# Editing a helical minibinder against an archaeal ferredoxin

This site on a ferredoxin from a Candidatus Woesearchaeota archaeon poses a problem of mixed chemistry. Small nonpolar side chains, aromatic rings and exposed backbone lie beside acidic residues, so a binder must cover hydrophobic surface without stranding polar groups away from water. All structures and outcomes here are computed, and none has been checked by experiment.

Target sequence: MKQYKIVFDRKACIGAYSCAAVAEDIWNFDNKENKVDIKLAGMKGDKEKQEVIIDESMLQKALDSAEVCPVQVIKIIDLETGEEVKRS

Starting binder, 93 residues: SNRDQKIVKIARKLARKMVKVLRKGLASKKNQKKLHKLKVKFVKGLKKLSKRADKKILKDMEKHVSKFLDRLAHLHLIALVLMIRVLIRRSNN

Predicted starting complex, target first:
């Protein structure tokens, strides 16, 4: 089973909402801090940095959320290769 | 079409309202919440109206943004354009 990791630099998130808008099952918007949180089970991290392992079925939504972030604080890592999956 | 005209009209109203909030500054939590609510309302409206929004809507939105917005305000509007592009791409698949 092919797995990936979402790595999210929450400290640098500006609250643009765009990632949550395109991937509502991955991201929850925190109105108090005006930032997003990963809401998937197995999320690890805190208010500064968050990560979660996802399977291939979630990959396109995760890539879409990284694409729409204007400050590019969302990275998707291929756990088999250890390399970042690049947006096309 | 009548649907495309409604989408353009909504986008123009949103851009005007967003510029007003952004000019007041994002240091205020009140203004941050107001901006967030505008974005949510726009996304909901767009999803109802458009199975296919085109490049013209995106250009009209860019044209309505203020030439004098600071960098943070501009990034929020860039995020809006990027979000619309992804939603359009999905509706075309």
């Amino acid at each position: 089973m092919k797995q990936y990791k979402i790595v999210f630099d929450r400290k640098a998130c500006i609250g643009a909402y765009s990632c949550a808008a395109v991937a509502e099952d991955i991201w929850n918007f925190d109105n108090k801090e005006n930032k997003v949180d990963i809401k998937l089970a197995g999320m690890k991290g805190d208010k500064e940095k968050q990560e979660v392992i996802i399977d291939e079925s979630m990959l396109q939504k995760a890539l879409d959320s990284a694409e729409v972030c204007p400050v590019q604080v969302i990275k998707i890592i291929d756990l088999e290769t250890g390399e970042e999956v690049k947006r096309s | 079409s009548n649907r495309d005209q409604k989408i353009v009209k909504i986008a123009r109203k949103l851009a005007r309202k967003m510029v007003k909030v952004l000019r007041k500054g994002l240091a205020s939590k009140k203004n941050q919440k107001k901006l967030h609510k505008l974005k949510v309302k726009f996304v909901k409206g767009l999803k109802k109206l458009s199975k296919r929004a085109d490049k013209k809507i995106l250009k009209d939105m860019e044209k309505h943004v203020s030439k004098f917005l600071d960098r943070l305000a501009h990034l929020h509007l860039i995020a809006l354009v990027l979000m619309i592009r992804v939603l359009i791409r999905r509706s075309n698949n």

The binder meets the target with two helices. Helix 2 runs past target Y17, A21 and E24, while helix 4 extends from target I14 and P70 to V22, D64 and E67. Each round edits the best design so far, initially this starting sequence, and is compared with it.

## Round 1: K39F/K47Y

K39F/K47Y, both in helix 2, gives a poorer predicted binder and is dropped. Binder K39 donates hydrogen bonds to the backbone of target G15 and A16 and lies against A16 and Y17, while K47 forms a salt bridge with target E24. The variant cannot be placed reliably. Losing both flexible, charged donors is a plausible cause, though their shares are unknown.

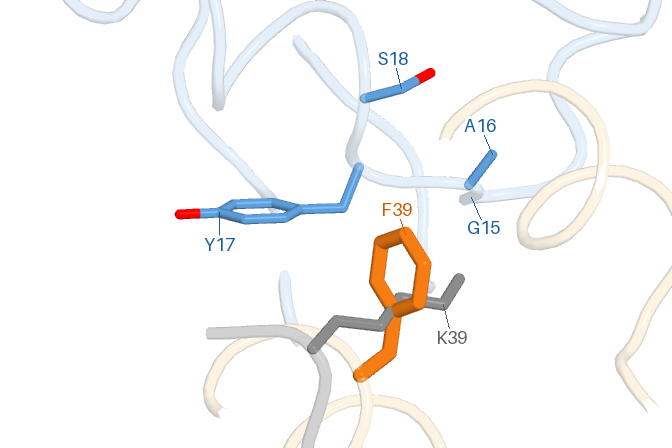
K39F, laid onto the earlier pose, near target G15, A16, Y17 and S18, with the old side chain gray, the new one orange and target residues blue. These views use one predicted model apiece and draw its polar contacts as dashes; the text follows the consensus of the predictions, so the two can differ.

## Round 2: L72F/L87P

With L72F/L87P, predicted affinity decreases sharply, and the pair is discarded. These helix 4 leucines cover target I14 and V22, respectively. Proline lacks the amide hydrogen that a helix needs, and phenylalanine demands more room, so either could be responsible. The variant's binding arrangement is too uncertain to tell.

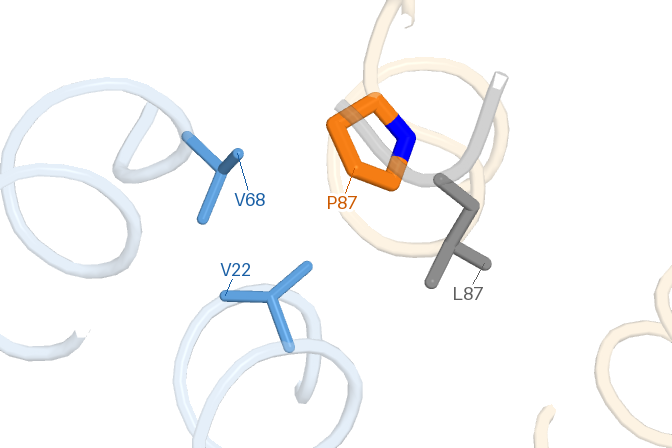
L87P, laid onto the earlier pose, with target V22 and V68.

## Round 3: I78K

I78K, in helix 4, is predicted to be harmless but brings no gain and is not kept. Both side chains only graze target P70, suggesting a peripheral position where a charge can stay in water. Binder K29 loses its hydrogen bond to the backbone of target K32, at no evident cost.

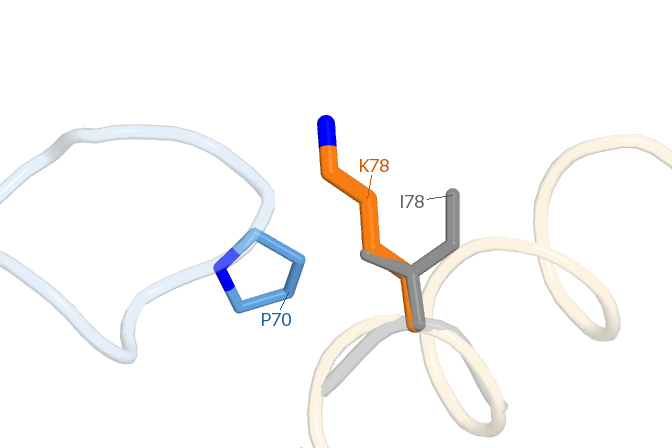
I78K beside target P70.

## Round 4: R89H

R89H lowers predicted affinity and is set aside. Binder R89, near the end of helix 4, forms salt bridges with target D64 and E67. Histidine is shorter and mostly neutral, so it probably cannot serve this acidic pair, although the variant has no dependable placement in which to check.

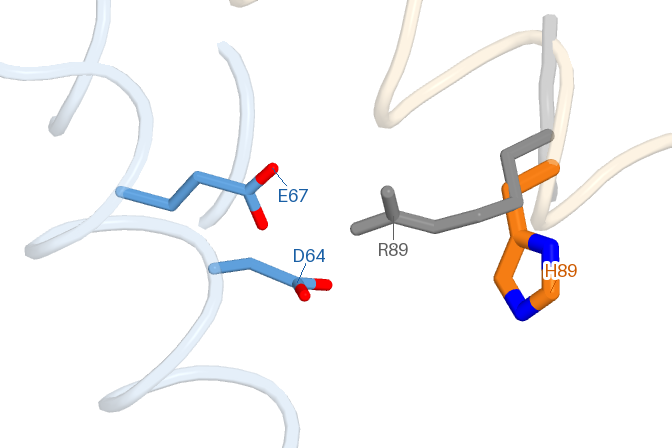
R89H with target D64 and E67.

## Round 5: L69K/R90Q

L69K/R90Q makes a much better predicted binder and becomes the best design so far. Binder position 69, in a loop, has no persistent target contact as either residue. At the end of helix 4, Q90 preserves the arginine's hydrogen bond to the backbone of target V22, gives up nonpolar contact with that residue, and replaces the salt bridge to target D64 with a hydrogen bond.

Elsewhere, binder V43 gains contact with target Y17, and the backbone of binder A79 hydrogen-bonds to target S18. Binder K29 and K39 lose their bonds to the backbone of target K32 and G15, respectively, and binder Q32 loses its packing against target N34. The helices may sit more snugly, but neither edit can be credited alone.

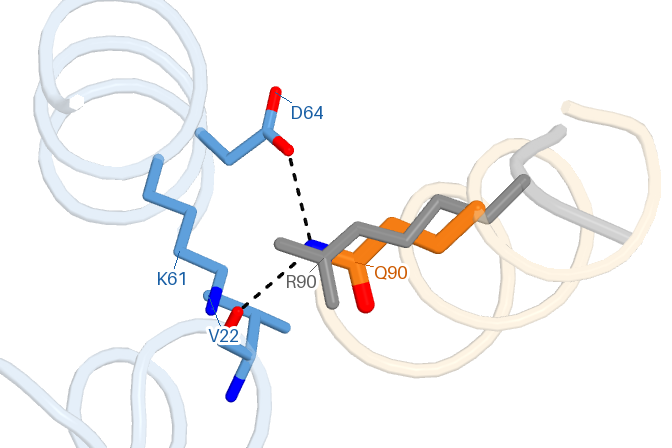
R90Q with target V22, K61 and D64.

## Round 6: L82R

L82R is predicted to be very harmful and is rejected. Binder L82, in helix 4, rests against target V68. The variant adopts a different pose, with R82 touching target A21 and hydrogen-bonding to its backbone. A long, charged side chain apparently cannot take leucine's place on this nonpolar patch.

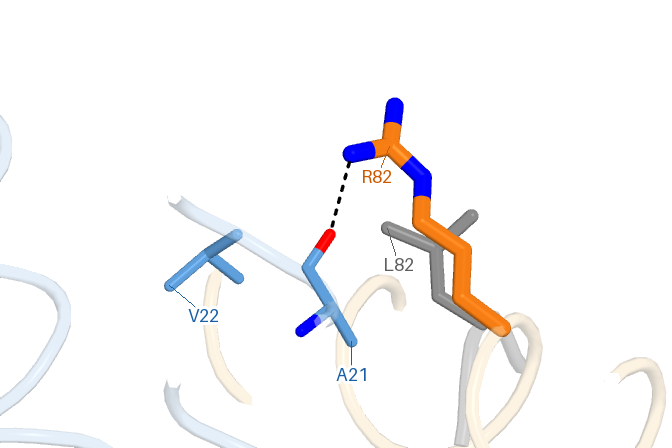
L82R near target A21 and V22, with the old binder laid onto the new pose.

## Round 7: H36G/L82R

Predicted affinity drops steeply with H36G/L82R, which is not retained. Binder H36, in helix 2, contacts target Y17 and F29 and hydrogen-bonds to N31. The pose again changes: G36 merely brushes target P70, and R82 leaves target V68 for A21. Since L82R alone causes a large predicted loss, this round says little about glycine.

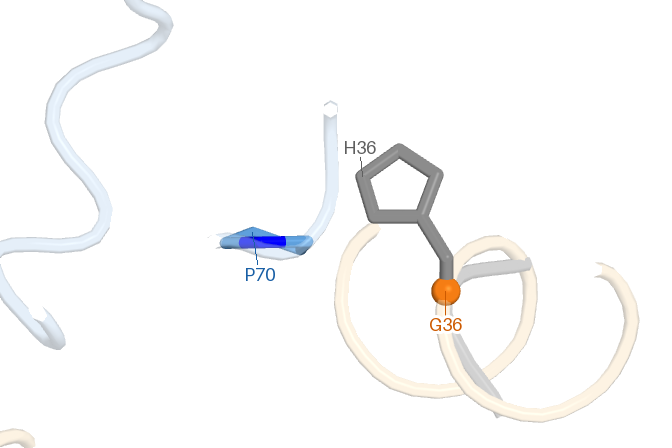
H36G near target P70, with the old binder laid onto the new pose.

## Round 8: I78M

I78M leaves predicted affinity essentially unchanged, and isoleucine stays. Binder I78 now sits against target P70, whereas methionine makes only a glancing contact. Together with the lysine result, this suggests that the position contributes little.

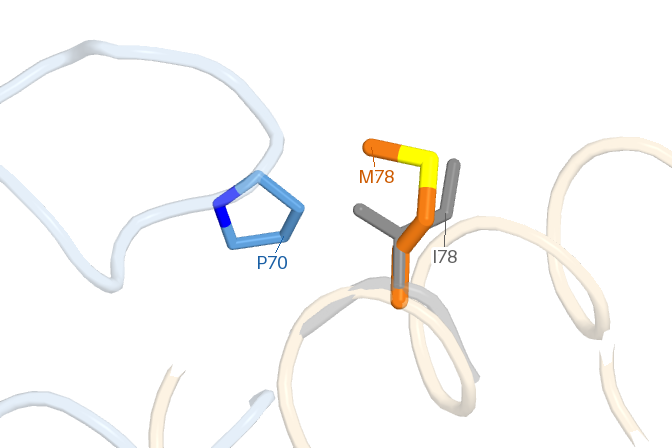
I78M beside target P70.

## Round 9: V40M/V86N

V40M/V86N yields a far poorer predicted binder and goes no further. Binder V40, in helix 2, touches target Y17, and V86, in helix 4, nestles among target V22, D64, E67 and V68. The model finds no trustworthy arrangement for the variant. Burying a polar amide between the target's valines could be costly, but crowding by methionine may also contribute.

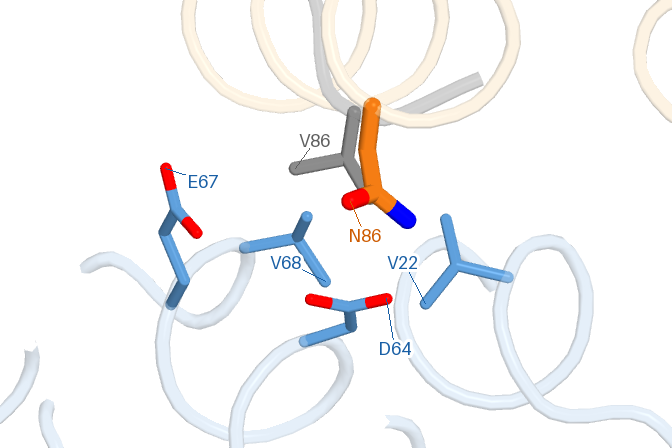
V86N, laid onto the earlier pose, among target V22, D64, E67 and V68.

## Round 10: H36K

H36K causes a large decrease in predicted affinity, so histidine remains. The lysine still touches target Y17 and hydrogen-bonds to N31, but contact with F29 disappears, and binder V43 parts from Y17. A flat ring probably fits the target's aromatic pair better than a flexible, charged chain does.

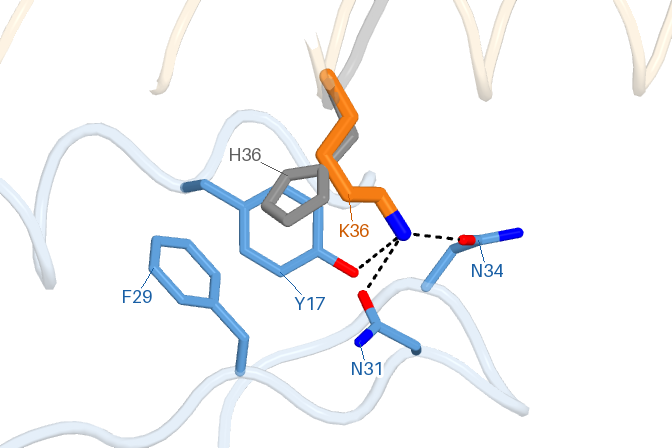
H36K with target Y17, F29, N31 and N34.

## Round 11: K47G/M83W

The pair K47G/M83W is predicted to be strongly harmful and is abandoned. Binder K47 engages target E24 and the backbone of A21, while M83, in helix 4, lies over target S18 and A21. Glycine removes the charged group, and tryptophan may be too bulky for methionine's space. With the variant's position unresolved, these explanations cannot be separated.

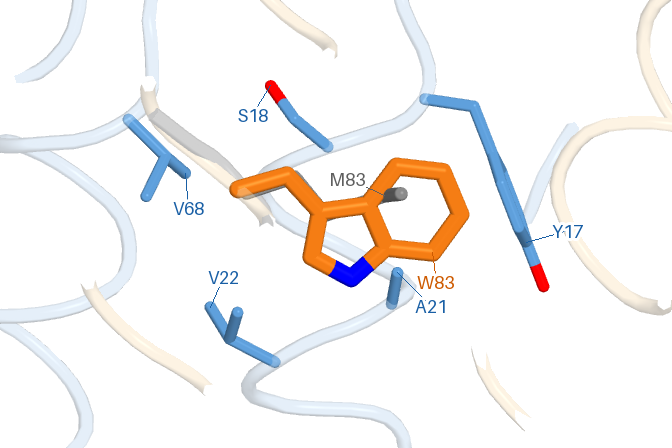
M83W with target Y17, S18, A21, V22 and V68.

## Round 12: A79G

With A79G, predicted affinity increases, and the variant becomes the best design so far. This helix 4 position keeps its backbone hydrogen bond to target S18 but loses contact with P70, and binder H36 no longer bonds to target N31. These contacts do not explain the gain. Removing the methyl group may let the helix approach more comfortably, outweighing glycine's usual cost to helix stability.

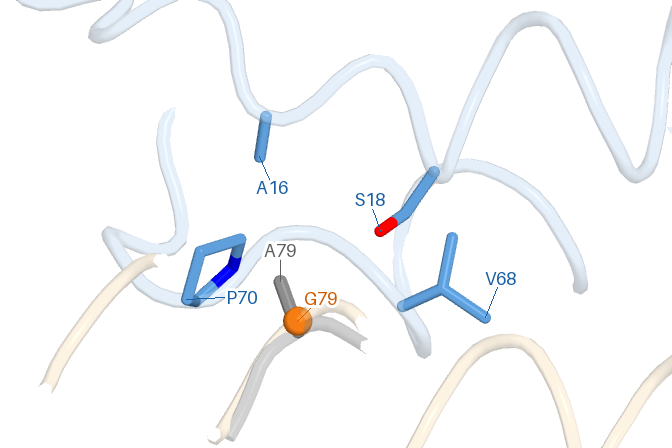
A79G with target A16, S18, V68 and P70.

## Round 13: K39W/V43W

K39W/V43W is a much poorer predicted binder and is not adopted. Binder K39 bonds to the backbone of target A16 and flanks Y17, while V43 touches target Y17 and A21. Neither tryptophan keeps a lasting target contact. Binder K47 and G79 also lose their hydrogen bonds to target A21 and S18, respectively, although binder H76 gains contact with target A16. The added bulk on helix 2 probably disturbs the seating of both helices.

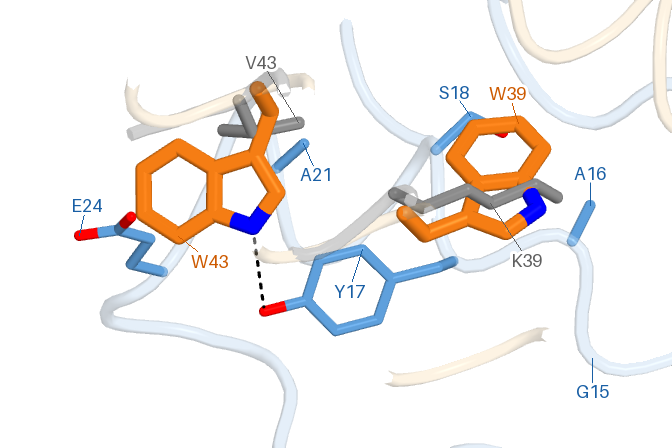
K39W/V43W with target G15, A16, Y17, S18, A21 and E24.

## Round 14: L75V/L87I

Predicted affinity decreases with L75V/L87I, and both helix 4 leucines stay. Binder V75 still meets target I14 and P70 but no longer reaches V71, while I87 only skims target V22. Binder H76 also loses its hydrogen bond to the backbone of target I14. Both replacements branch closer to the backbone than leucine, so reduced reach at either position could account for the loss.

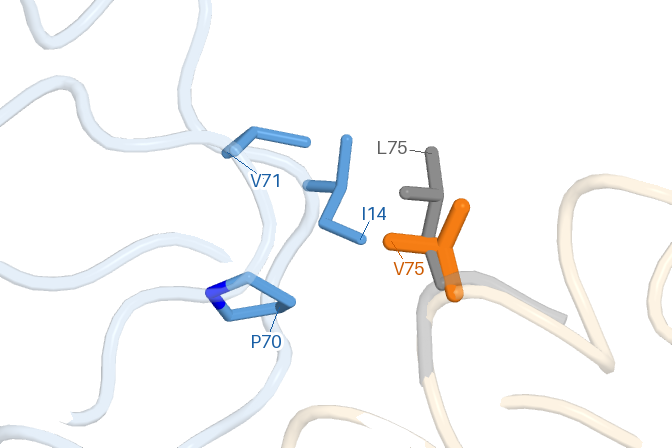
L75V with target I14, P70 and V71.

## Round 15: G79N

G79N is predicted to do substantial harm and is discarded. The asparagine presses against target A16 and P70, and the binder's backbone hydrogen bond to target S18 disappears. Binder H36 regains its bond to target N31 without rescuing the result. The larger side chain likely holds helix 4 away from the surface.

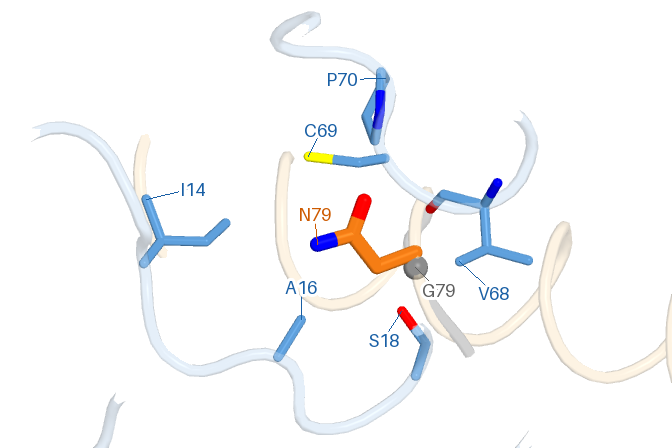
G79N with target I14, A16, S18, V68, C69 and P70.

## Round 16: H36D/K47D

H36D/K47D greatly reduces predicted affinity and is not carried forward. Binder D36 retains contact with target F29 but loses Y17. D47 holds no stable contact, forfeiting both the salt bridge to target E24 and the hydrogen bond to the A21 backbone. Repulsion by E24 and the missing histidine ring are both plausible contributors.

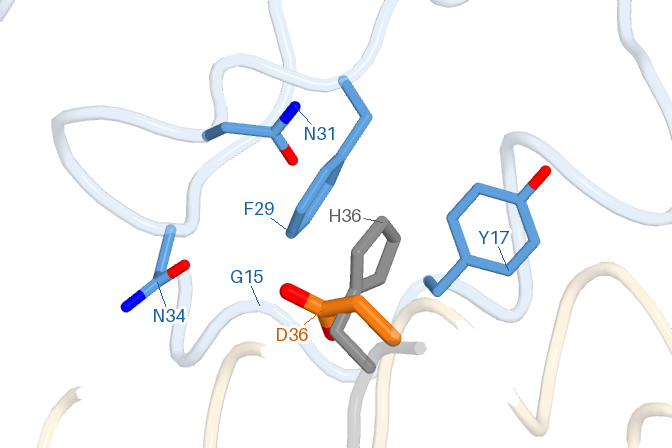
H36D with target G15, Y17, F29, N31 and N34.

## Round 17: V86E

V86E produces a far poorer predicted binder, so valine is retained. Binder V86 sits between target V22 and V68, with D64 and E67 alongside, and the variant has no well-defined bound position. Glutamate would bring negative charge into a partly nonpolar space bordered by acids. This fits the earlier asparagine result and shows that editing this position alone can cause a large predicted loss.

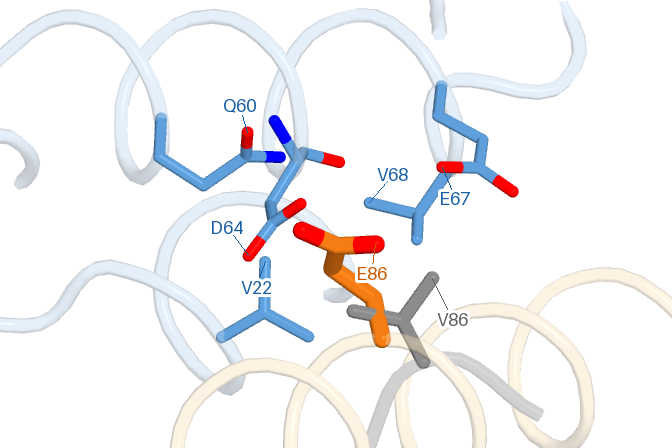
V86E, laid onto the earlier pose, with target V22, Q60, D64, E67 and V68.

## Round 18: L49I/D54K

L49I/D54K gives a better predicted binder and becomes the best design so far. Binder positions 49, in a loop, and 54, in helix 3, make no sustained target contact before or after. At the interface, binder H76 stops packing against target I14. The contacts leave the gain unexplained; an indirect effect through the binder's fold or added positive charge is possible.

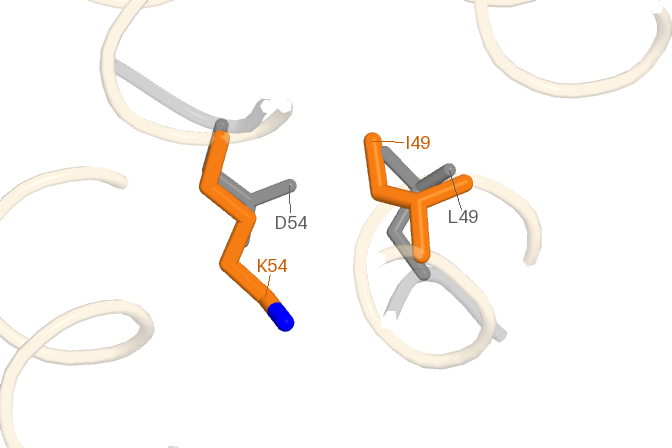
L49I/D54K, with no target residue close enough to be drawn.

## Round 19: G79V

On making G79V, predicted affinity falls heavily, and glycine stays. Valine contacts target A16 and P70, but the backbone hydrogen bond to target S18 is lost. Binder H76 gains contact with target I14 and A16, and binder H36 bonds to target N31. Meanwhile, binder Q32, L75 and I78 lose their interactions with target N34, V71 and P70, respectively. Because nonpolar valine fares poorly just as polar asparagine does, size is the likely obstacle.

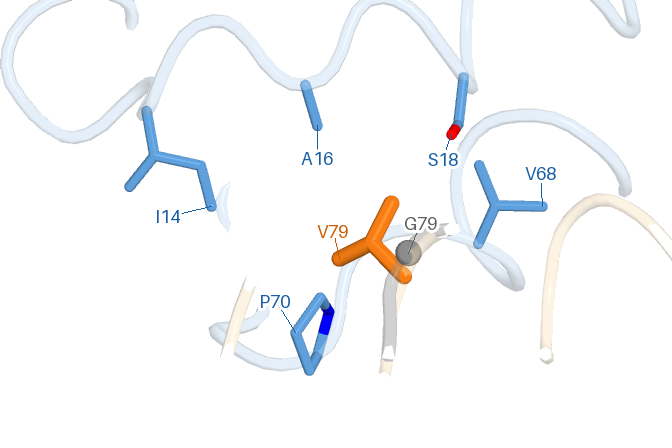
G79V with target I14, A16, S18, V68 and P70.

## The resulting design

The best design overall comes from round 18 and carries L49I/D54K/L69K/A79G/R90Q. It is a much better predicted binder than the start, and its interface is modelled with confidence.

Final sequence: SNRDQKIVKIARKLARKMVKVLRKGLASKKNQKKLHKLKVKFVKGLKKISKRAKKKILKDMEKHVSKFKDRLAHLHLIGLVLMIRVLIRQSNN

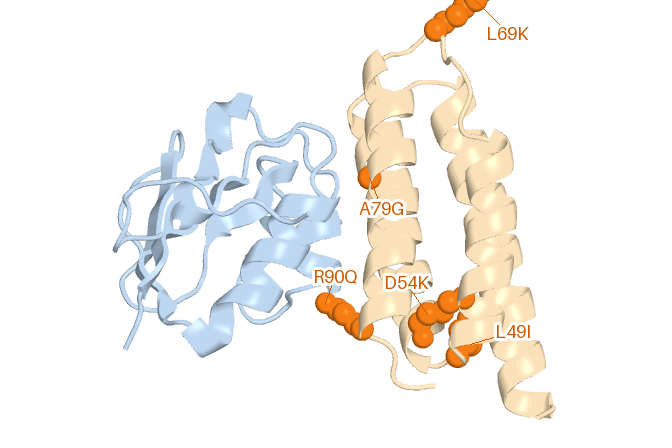
The whole final complex, with the target pale blue, the binder pale orange and side chains that differ from the start shown as orange spheres.

## What this target wants from a binder

The predictions favor a closely seated helix 4 with almost no side chain at binder position 79, whose backbone bonds to target S18. Glycine does best there and alanine is tolerated, while asparagine and valine seem too large. Around it, they favor aliphatic residues, most clearly binder L82 against target V68 and binder V86 between target V22 and V68. Binder L72, L75, M83 and L87 extend this nonpolar face, though they are tested only in paired edits.

On helix 2, the predictions favor histidine at position 36, against target Y17 and F29. Paired edits also support keeping compact valines at 40 and 43, and lysines at 39 and 47 for the target's backbone and E24. At the target's acidic D64 and E67, arginine is preferred to histidine at binder position 89, while neutral glutamine can serve at 90. Binder position 78 is permissive, and positions away from the interface also merit attention.

The changes to avoid, by these predictions, are charge at binder position 82 or 86, loss of the ring at 36, and added bulk at 79 or the 39/43 pair. Extra contacts do not appear to compensate when a side chain disturbs the close fit of the helices.